# Design review: a minibinder against GMP synthase

The target was GMP synthase (glutamine-hydrolyzing) from Pseudomonadota, possibly a single domain of it.

Target sequence: MAVKQRVVILQMGHPPATVQQRVGEQAKWFLEALDGADCHVDVVQPFLGEALPSPAQFDVAIISGSWSMVTDREGWSEAVAAWIPGVIASGRRLLGICYGHQLIAHALGGVVAYNPRGREVGLAPITFTDTAHADHFFADAPPAFLANVSHEQTVLTPPAQAKILAFSEQDPHQILRYAPNALSFQFHPEFTPQIMRACIARRTETYIAEGMNVSAMLDQLAPTPYAVNLLLRFVKGL

Starting binder sequence: MRRRSRRSRRLYRQYRALLRLLREYEREERRYARSGSNPKVRRQYRRQAAALRRFLRSLERRMRRAS

In silico complex, binder last:
Amino acid sequence: MAVKQRVVILQMGHPPATVQQRVGEQAKWFLEALDGADCHVDVVQPFLGEALPSPAQFDVAIISGSWSMVTDREGWSEAVAAWIPGVIASGRRLLGICYGHQLIAHALGGVVAYNPRGREVGLAPITFTDTAHADHFFADAPPAFLANVSHEQTVLTPPAQAKILAFSEQDPHQILRYAPNALSFQFHPEFTPQIMRACIARRTETYIAEGMNVSAMLDQLAPTPYAVNLLLRFVKGL
Amino acid sequence: MRRRSRRSRRLYRQYRALLRLLREYEREERRYARSGSNPKVRRQYRRQAAALRRFLRSLERRMRRAS
Repeated sequence: MAVKQRVVILQMGHPPATVQQRVGEQAKWFLEALDGADCHVDVVQPFLGEALPSPAQFDVAIISGSWSMVTDREGWSEAVAAWIPGVIASGRRLLGICYGHQLIAHALGGVVAYNPRGREVGLAPITFTDTAHADHFFADAPPAFLANVSHEQTVLTPPAQAKILAFSEQDPHQILRYAPNALSFQFHPEFTPQIMRACIARRTETYIAEGMNVSAMLDQLAPTPYAVNLLLRFVKGL
Repeated sequence: MRRRSRRSRRLYRQYRALLRLLREYEREERRYARSGSNPKVRRQYRRQAAALRRFLRSLERRMRRAS
């Protein structure tokens, strides 16, 4: 019988009210994505002053997306950044998503900044690098997959030890490997088309003003089961 | 020129990767169609294939502009 994994989700803030009213918040999105994993899930909200768990309390930690910016260096965010190296050294599995991807890179000496190519929003193709096939987790990966993206900042310079495993046209650092137990994704494996629609709807006028074709972006949306499966595999230790 | 060569190689690599993925999803859709046992899974492959076709058309336009 497989050992049931203890997962802690660090929820890094609240979504804007209009998104929250339609689809809830990050913890719910991860809980629903992980329903097929048969794991124990705890949620910690560092932005509310909740204590960060010791590595002995979990098998896997997931750092969520946020509508905050890593470069604002909020005190609760910097506390999580300070906690990251100890988690990696402990051998417990660590996964950063979007904001969490950027925060892990920042914690390990990388540079996070607004993407000089502009924001990335909607469904996007993610292409694996040659380096990815040498990584055991991605050894049998297809050349590419579709995933939801929603971000203004990027890991501009990865930490020196990081390996770049995937890219999109807009972001060269979609998957970073920091250690055998530590990965991060700029894309959102936990987003559904409904979550992505709510995020786009909130900023529709802004995106139109920036020259984006919002109706085409909405029509493009499709299920992203490969991305969800990456999340499930990481949690299961597969 | 050197930058164009690197960009052209990246665009071509993305195109080949997405085309291989499309072919895989088309094969999976046909497999589930023959079995008849998993209509939800079949519909997911169909929708993803449609999205890939749209991305491939967009990428083809950019490759023509870059050539």

However plausible, all structures and binding effects described here were computed, not measured.

## 1. Positions 52 and 62

The starting binder, the first template, received L to F at position 52 and R to K at position 62. In its second helix, L52 had packed against target L146, and R62 had formed a salt bridge with target E169. Predicted affinity after these changes stood far below that of the template. The mutant could not be placed reliably on the target. The larger ring may have crowded L146, or the shorter lysine may have reached E169 poorly.

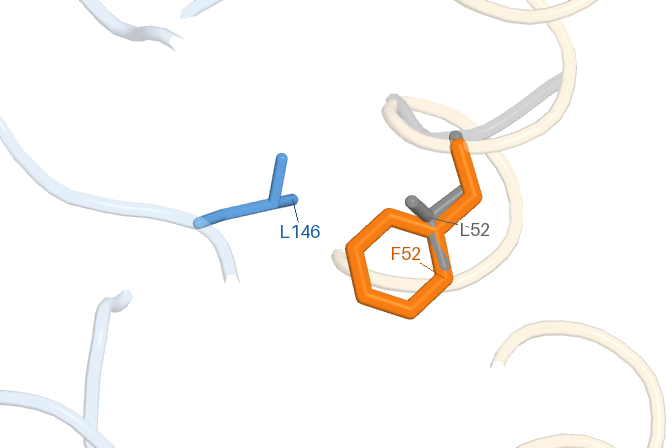
L to F at position 52 beside target L146, overlaid on the template's pose, with the old side chain gray, the new one orange and target residues blue. These views use one predicted model apiece and draw its polar contacts as dashes; only those that persist from model to model count as bonds in the text.

## 2. Positions 44 and 48

This mutant combined Q to I at position 44 with Q to L at position 48. These second-helix glutamines had rested on target P223 and P225, respectively. For this pair, computed binding was much lower. No dependable bound structure emerged. Although prolines offer nonpolar surfaces, at least one polar amide may have suited the nearby target backbone.

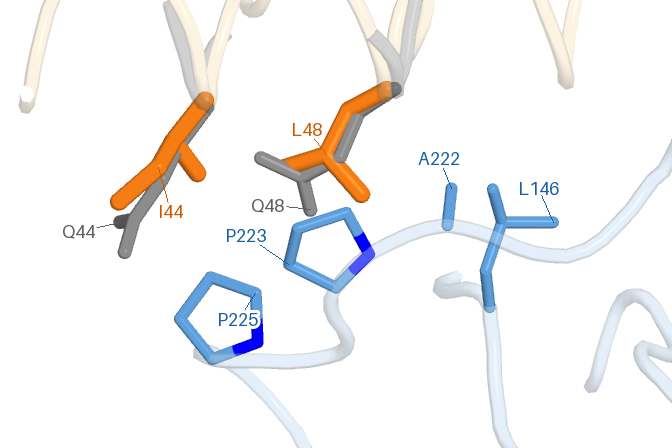
Q to I at position 44 and Q to L at position 48, overlaid on the template's pose, with target L146, A222, P223 and P225.

## 3. Positions 51 and 55

The second helix received A to E at position 51 and F to L at position 55. The backbone of A51 had hydrogen-bonded to target Q220, while F55 had nestled among target L123, P125, L146 and Q220. The changes left a much weaker predicted binder. Its placement was uncertain. Glutamate may have been too large for its site, or leucine too small to replace the ring.

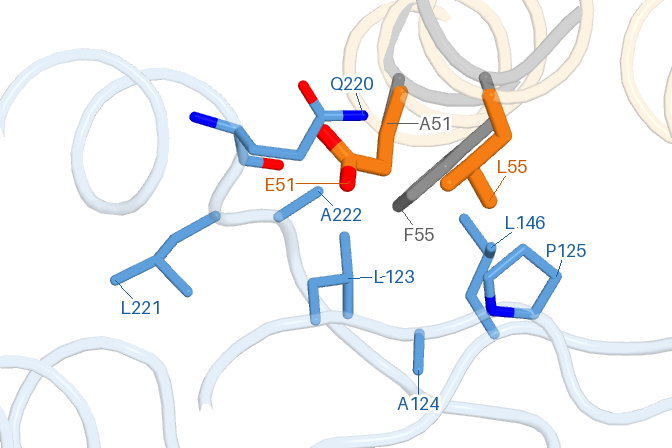
A to E at position 51 and F to L at position 55, overlaid on the template's pose, near target L123, P125, L146 and Q220.

## 4. Positions 13 and 20

The first helix took R to L at position 13 and R to Y at position 20. R13 had lacked a consistent partner, and R20 had lain against target P143. This mutant was expected to bind far less avidly than the template. With no reliable complex to inspect, the loss could not be assigned to either change, each of which removed a positive charge.

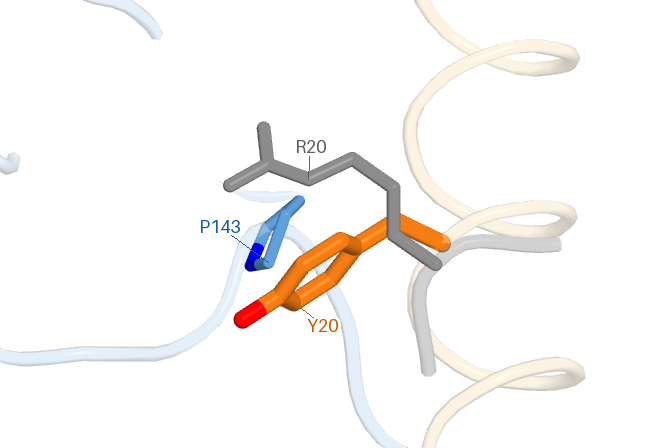
R to Y at position 20, beside target P143.

## 5. Positions 20 and 47

R to V at position 20 came with R to K at position 47, replacing arginines that had touched target P143 and P223, respectively. Modelled affinity stayed about level, and the template was retained.

Binder V20 still met P143, whereas K47 left P223 and only grazed target D219 and L221. Binder Q48 traded its packing against target P225 for a hydrogen bond to the P223 backbone, and binder F55 lost touch with target L123 and Q220. The interface apparently tolerated some rearrangement.

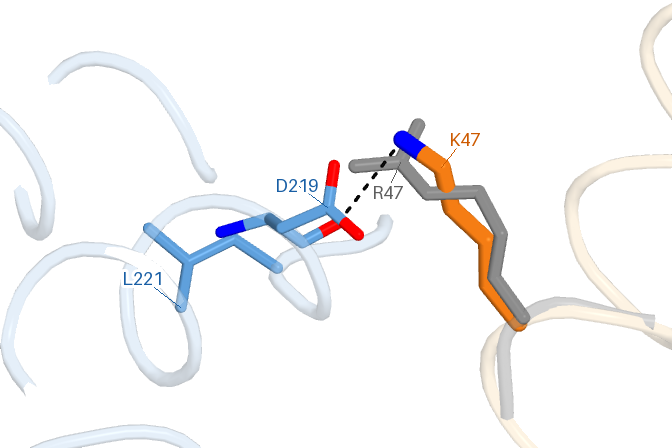
R to K at position 47 near target D219 and L221, with the template overlaid on the mutant's pose.

## 6. Position 13

R to Y at position 13 replaced a first-helix arginine that had made no lasting target contact. Under this change, predicted binding was much worse. The mutant had no well-defined placement, and the template's contacts did not explain why. Since both mutants lacking R13 fared badly, its charge or reach may have mattered.

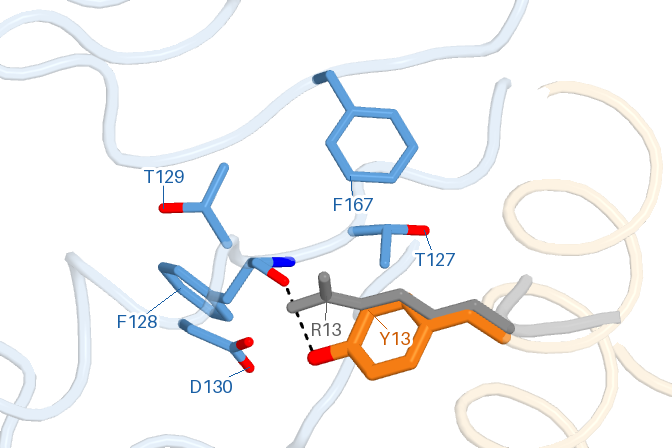
R to Y at position 13, with target T127, F128, T129, D130 and F167.

## 7. Positions 52 and 62

L to M at position 52 was paired with R to K at position 62, altering the residues that had packed against target L146 and bridged to target E169. Computed affinity stood far below that of the template. No trustworthy complex resulted. The lysine shared with mutant 1 suggested that the salt bridge needed arginine, but position 52 might equally have rejected both replacements for leucine.

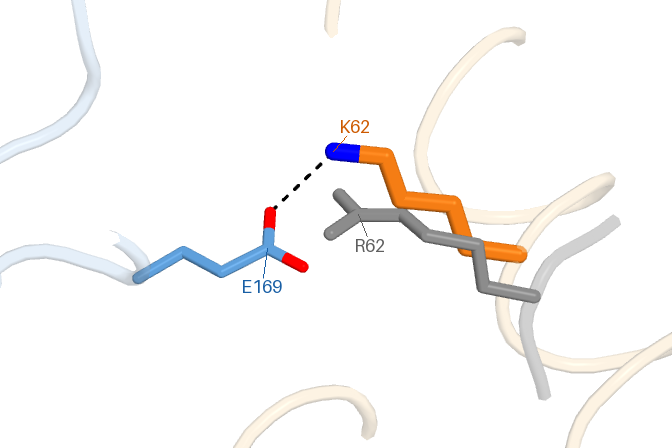
R to K at position 62, beside target E169.

## 8. Position 20

R to V at position 20 was now made alone, where arginine had leaned on target P143. Predicted binding held roughly steady, and the change was not carried forward.

Valine kept the P143 contact, suggesting that a small nonpolar surface sufficed. Binder Q48 left target P225, meeting target A222 and hydrogen-bonding to the P223 backbone. Binder R47 and F55 lost their contacts with target P223 and L123, respectively.

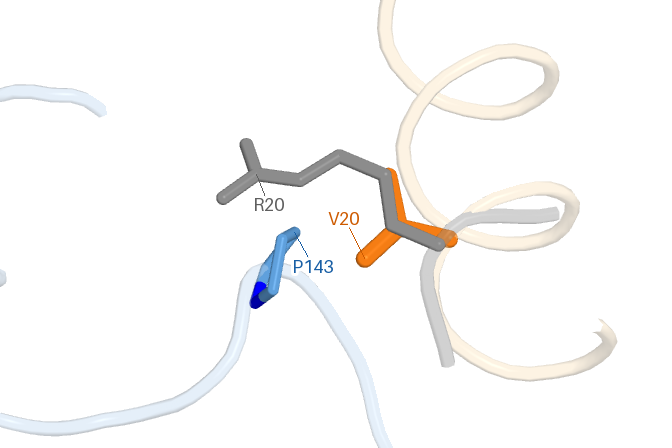
R to V at position 20, beside target P143.

## 9. Position 14

Q to N at position 14 shortened a first-helix residue that had packed against target F167. The change left a far weaker binder in the prediction. Its bound arrangement was unresolved. Asparagine retained the amide but had one methylene fewer, so lost reach or its poorer fit to a helix may have been responsible.

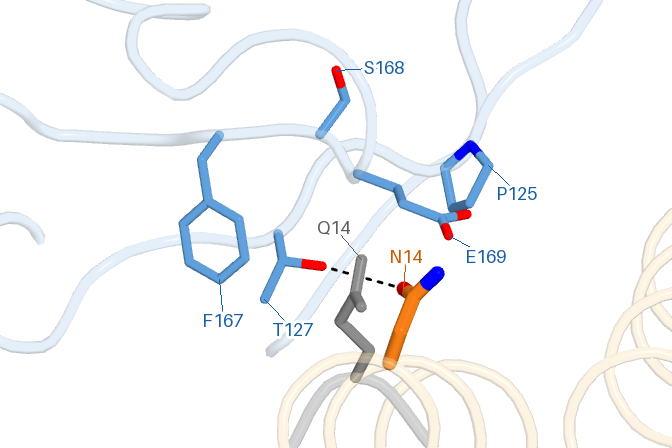
Q to N at position 14, with target P125, T127, F167, S168 and E169.

## 10. Position 47

R to L at position 47 replaced the second-helix arginine lying against target P223. The mutant was expected to bind far more avidly than the template, and it became the new template.

Leucine touched the same proline, so no new partner accounted for the gain. A compact hydrocarbon side chain probably suited the nonpolar ring better than flexible, charged arginine or lysine.

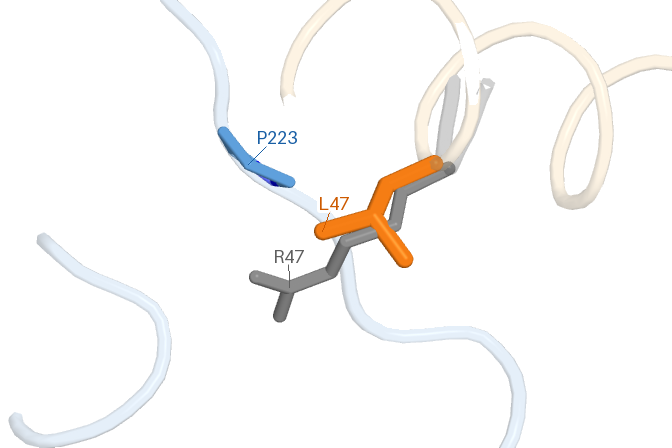
R to L at position 47, beside target P223.

## 11. Positions 44 and 48

The template, now carrying L47, received Q to I at position 44 and Q to W at position 48. The glutamines had contacted target P223 and P225. Relative to the template, modelled affinity fell sharply. New contacts could not be established. As in mutant 2, isoleucine may have suited the helix poorly, or position 48 may have needed its amide; neither change was tested alone.

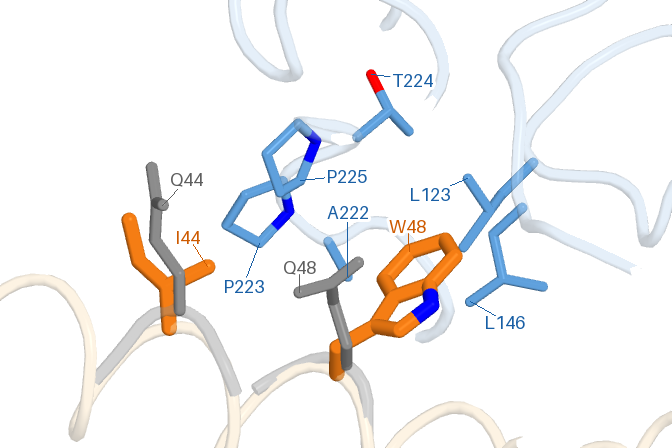
Q to I at position 44 and Q to W at position 48, overlaid on the template's pose, near target L146, A222, P223 and P225.

## 12. Position 47

L to M at position 47 exchanged the leucine on target P223 for an unbranched side chain. Predicted binding was essentially unaffected, and the template kept leucine. Methionine also packed against P223, supporting the inference that nonpolar character mattered more here than exact shape.

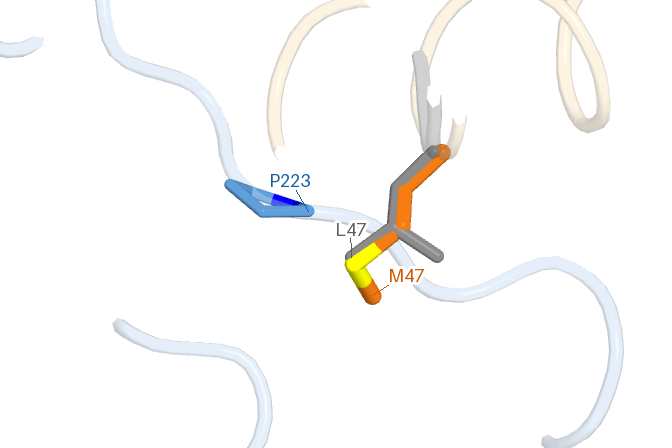
L to M at position 47, beside target P223.

## 13. Position 51

A to Q at position 51 enlarged the residue whose backbone had hydrogen-bonded to target Q220. Affinity was computed to stand far below that of the template. No convincing bound position was found. Glutamine could in principle have made the same backbone bond, so crowding seemed the likelier cause, which also fitted the glutamate in mutant 3.

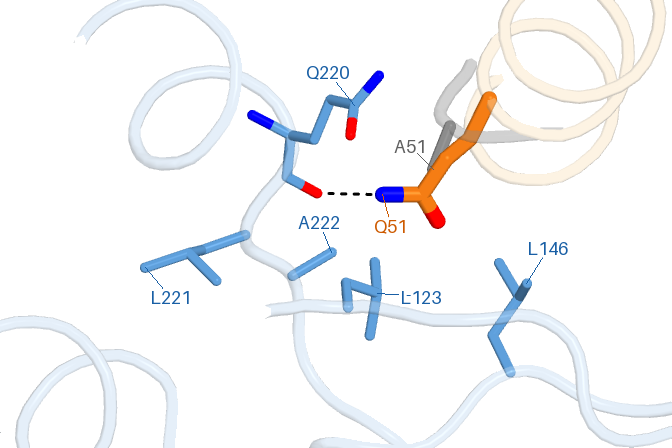
A to Q at position 51, with target L123, L146, Q220, L221 and A222.

## 14. Positions 7 and 55

This mutant joined R to P at position 7 with F to R at position 55. In the first helix, R7 had formed a salt bridge with target E169; in the second, F55 had covered target L123, P125, L146 and Q220. Expected binding for the pair was much lower. The complex was too uncertain to interpret. Proline removed a charge and may have disrupted the helix, while arginine probably suited the largely nonpolar patch poorly. Either could have sufficed.

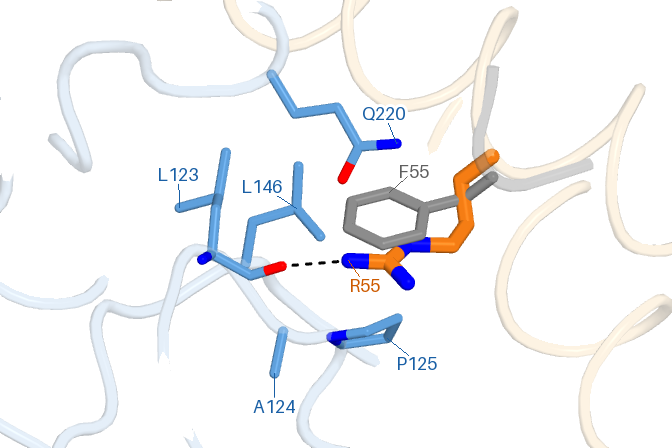
F to R at position 55, with target L123, A124, P125, L146 and Q220.

## 15. Positions 14 and 50

Q to M at position 14 accompanied A to K at position 50. In the template, Q14 had touched target F167 and E169, while A50, in the second helix, had no regular partner. The changes left a stronger predicted binder, and both were carried forward.

Binder M14 kept the same neighbours, and K50 likewise found no regular partner. Methionine may have packed better against the F167 ring while preserving the reach that asparagine lacked. Lysine could also have contributed through longer-range charge effects, so neither change earned sole credit.

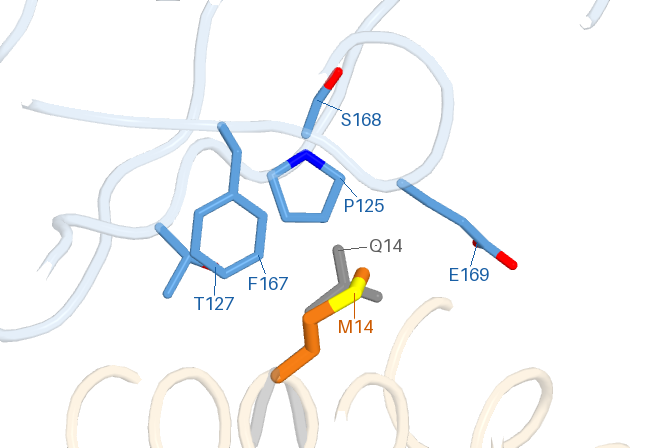
Q to M at position 14, with target P125, T127, F167, S168 and E169.

## The final design

The best design was mutant 15, predicted to bind far better than the starting binder. It carried Q to M at position 14, R to L at position 47 and A to K at position 50.

Final sequence: MRRRSRRSRRLYRMYRALLRLLREYEREERRYARSGSNPKVRRQYRLQAKALRRFLRSLERRMRRAS

Its interface was modelled with confidence. Binder R13 now formed a salt bridge with target D130, hydrogen-bonded to the backbone of target F128 and touched target F167, a possible explanation for its earlier sensitivity. Binder R7 no longer bridged to target E169, although binder R62 still did.

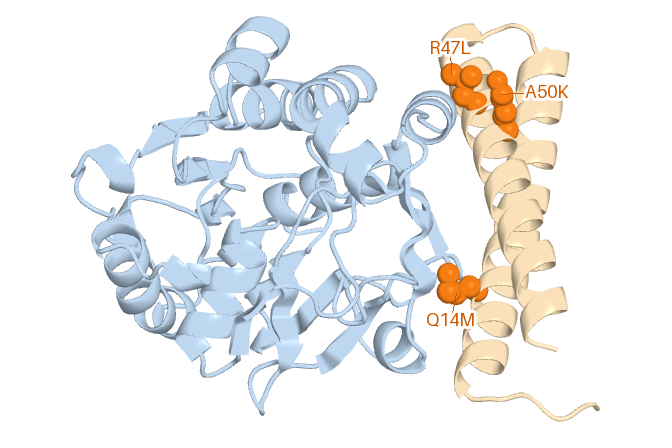
The whole final complex, with the target pale blue, the binder pale orange and side chains that differ from the start as orange spheres.

## What the target wanted from a binder

The predictions most clearly favored a nonpolar side chain, leucine or methionine, at binder position 47 against target P223. They also favored arginine at 13, a small alanine at 51 beside target Q220, and a long side chain at 14 against target F167, with methionine doing best in company with K50. Position 20 accepted arginine or valine.

On the evidence of paired changes only, they favored keeping binder F55 and L52 on the nonpolar patch around target L146, binder Q44 and Q48 along target P223 and P225, and binder R62 opposite target E169. They disfavored tyrosine at 13, asparagine at 14 and glutamine at 51 individually. Hydrophobic replacements for both Q44 and Q48, lysine at 62, proline at 7 and loss of the ring at 55 appeared only in pairs with much weaker predicted binding.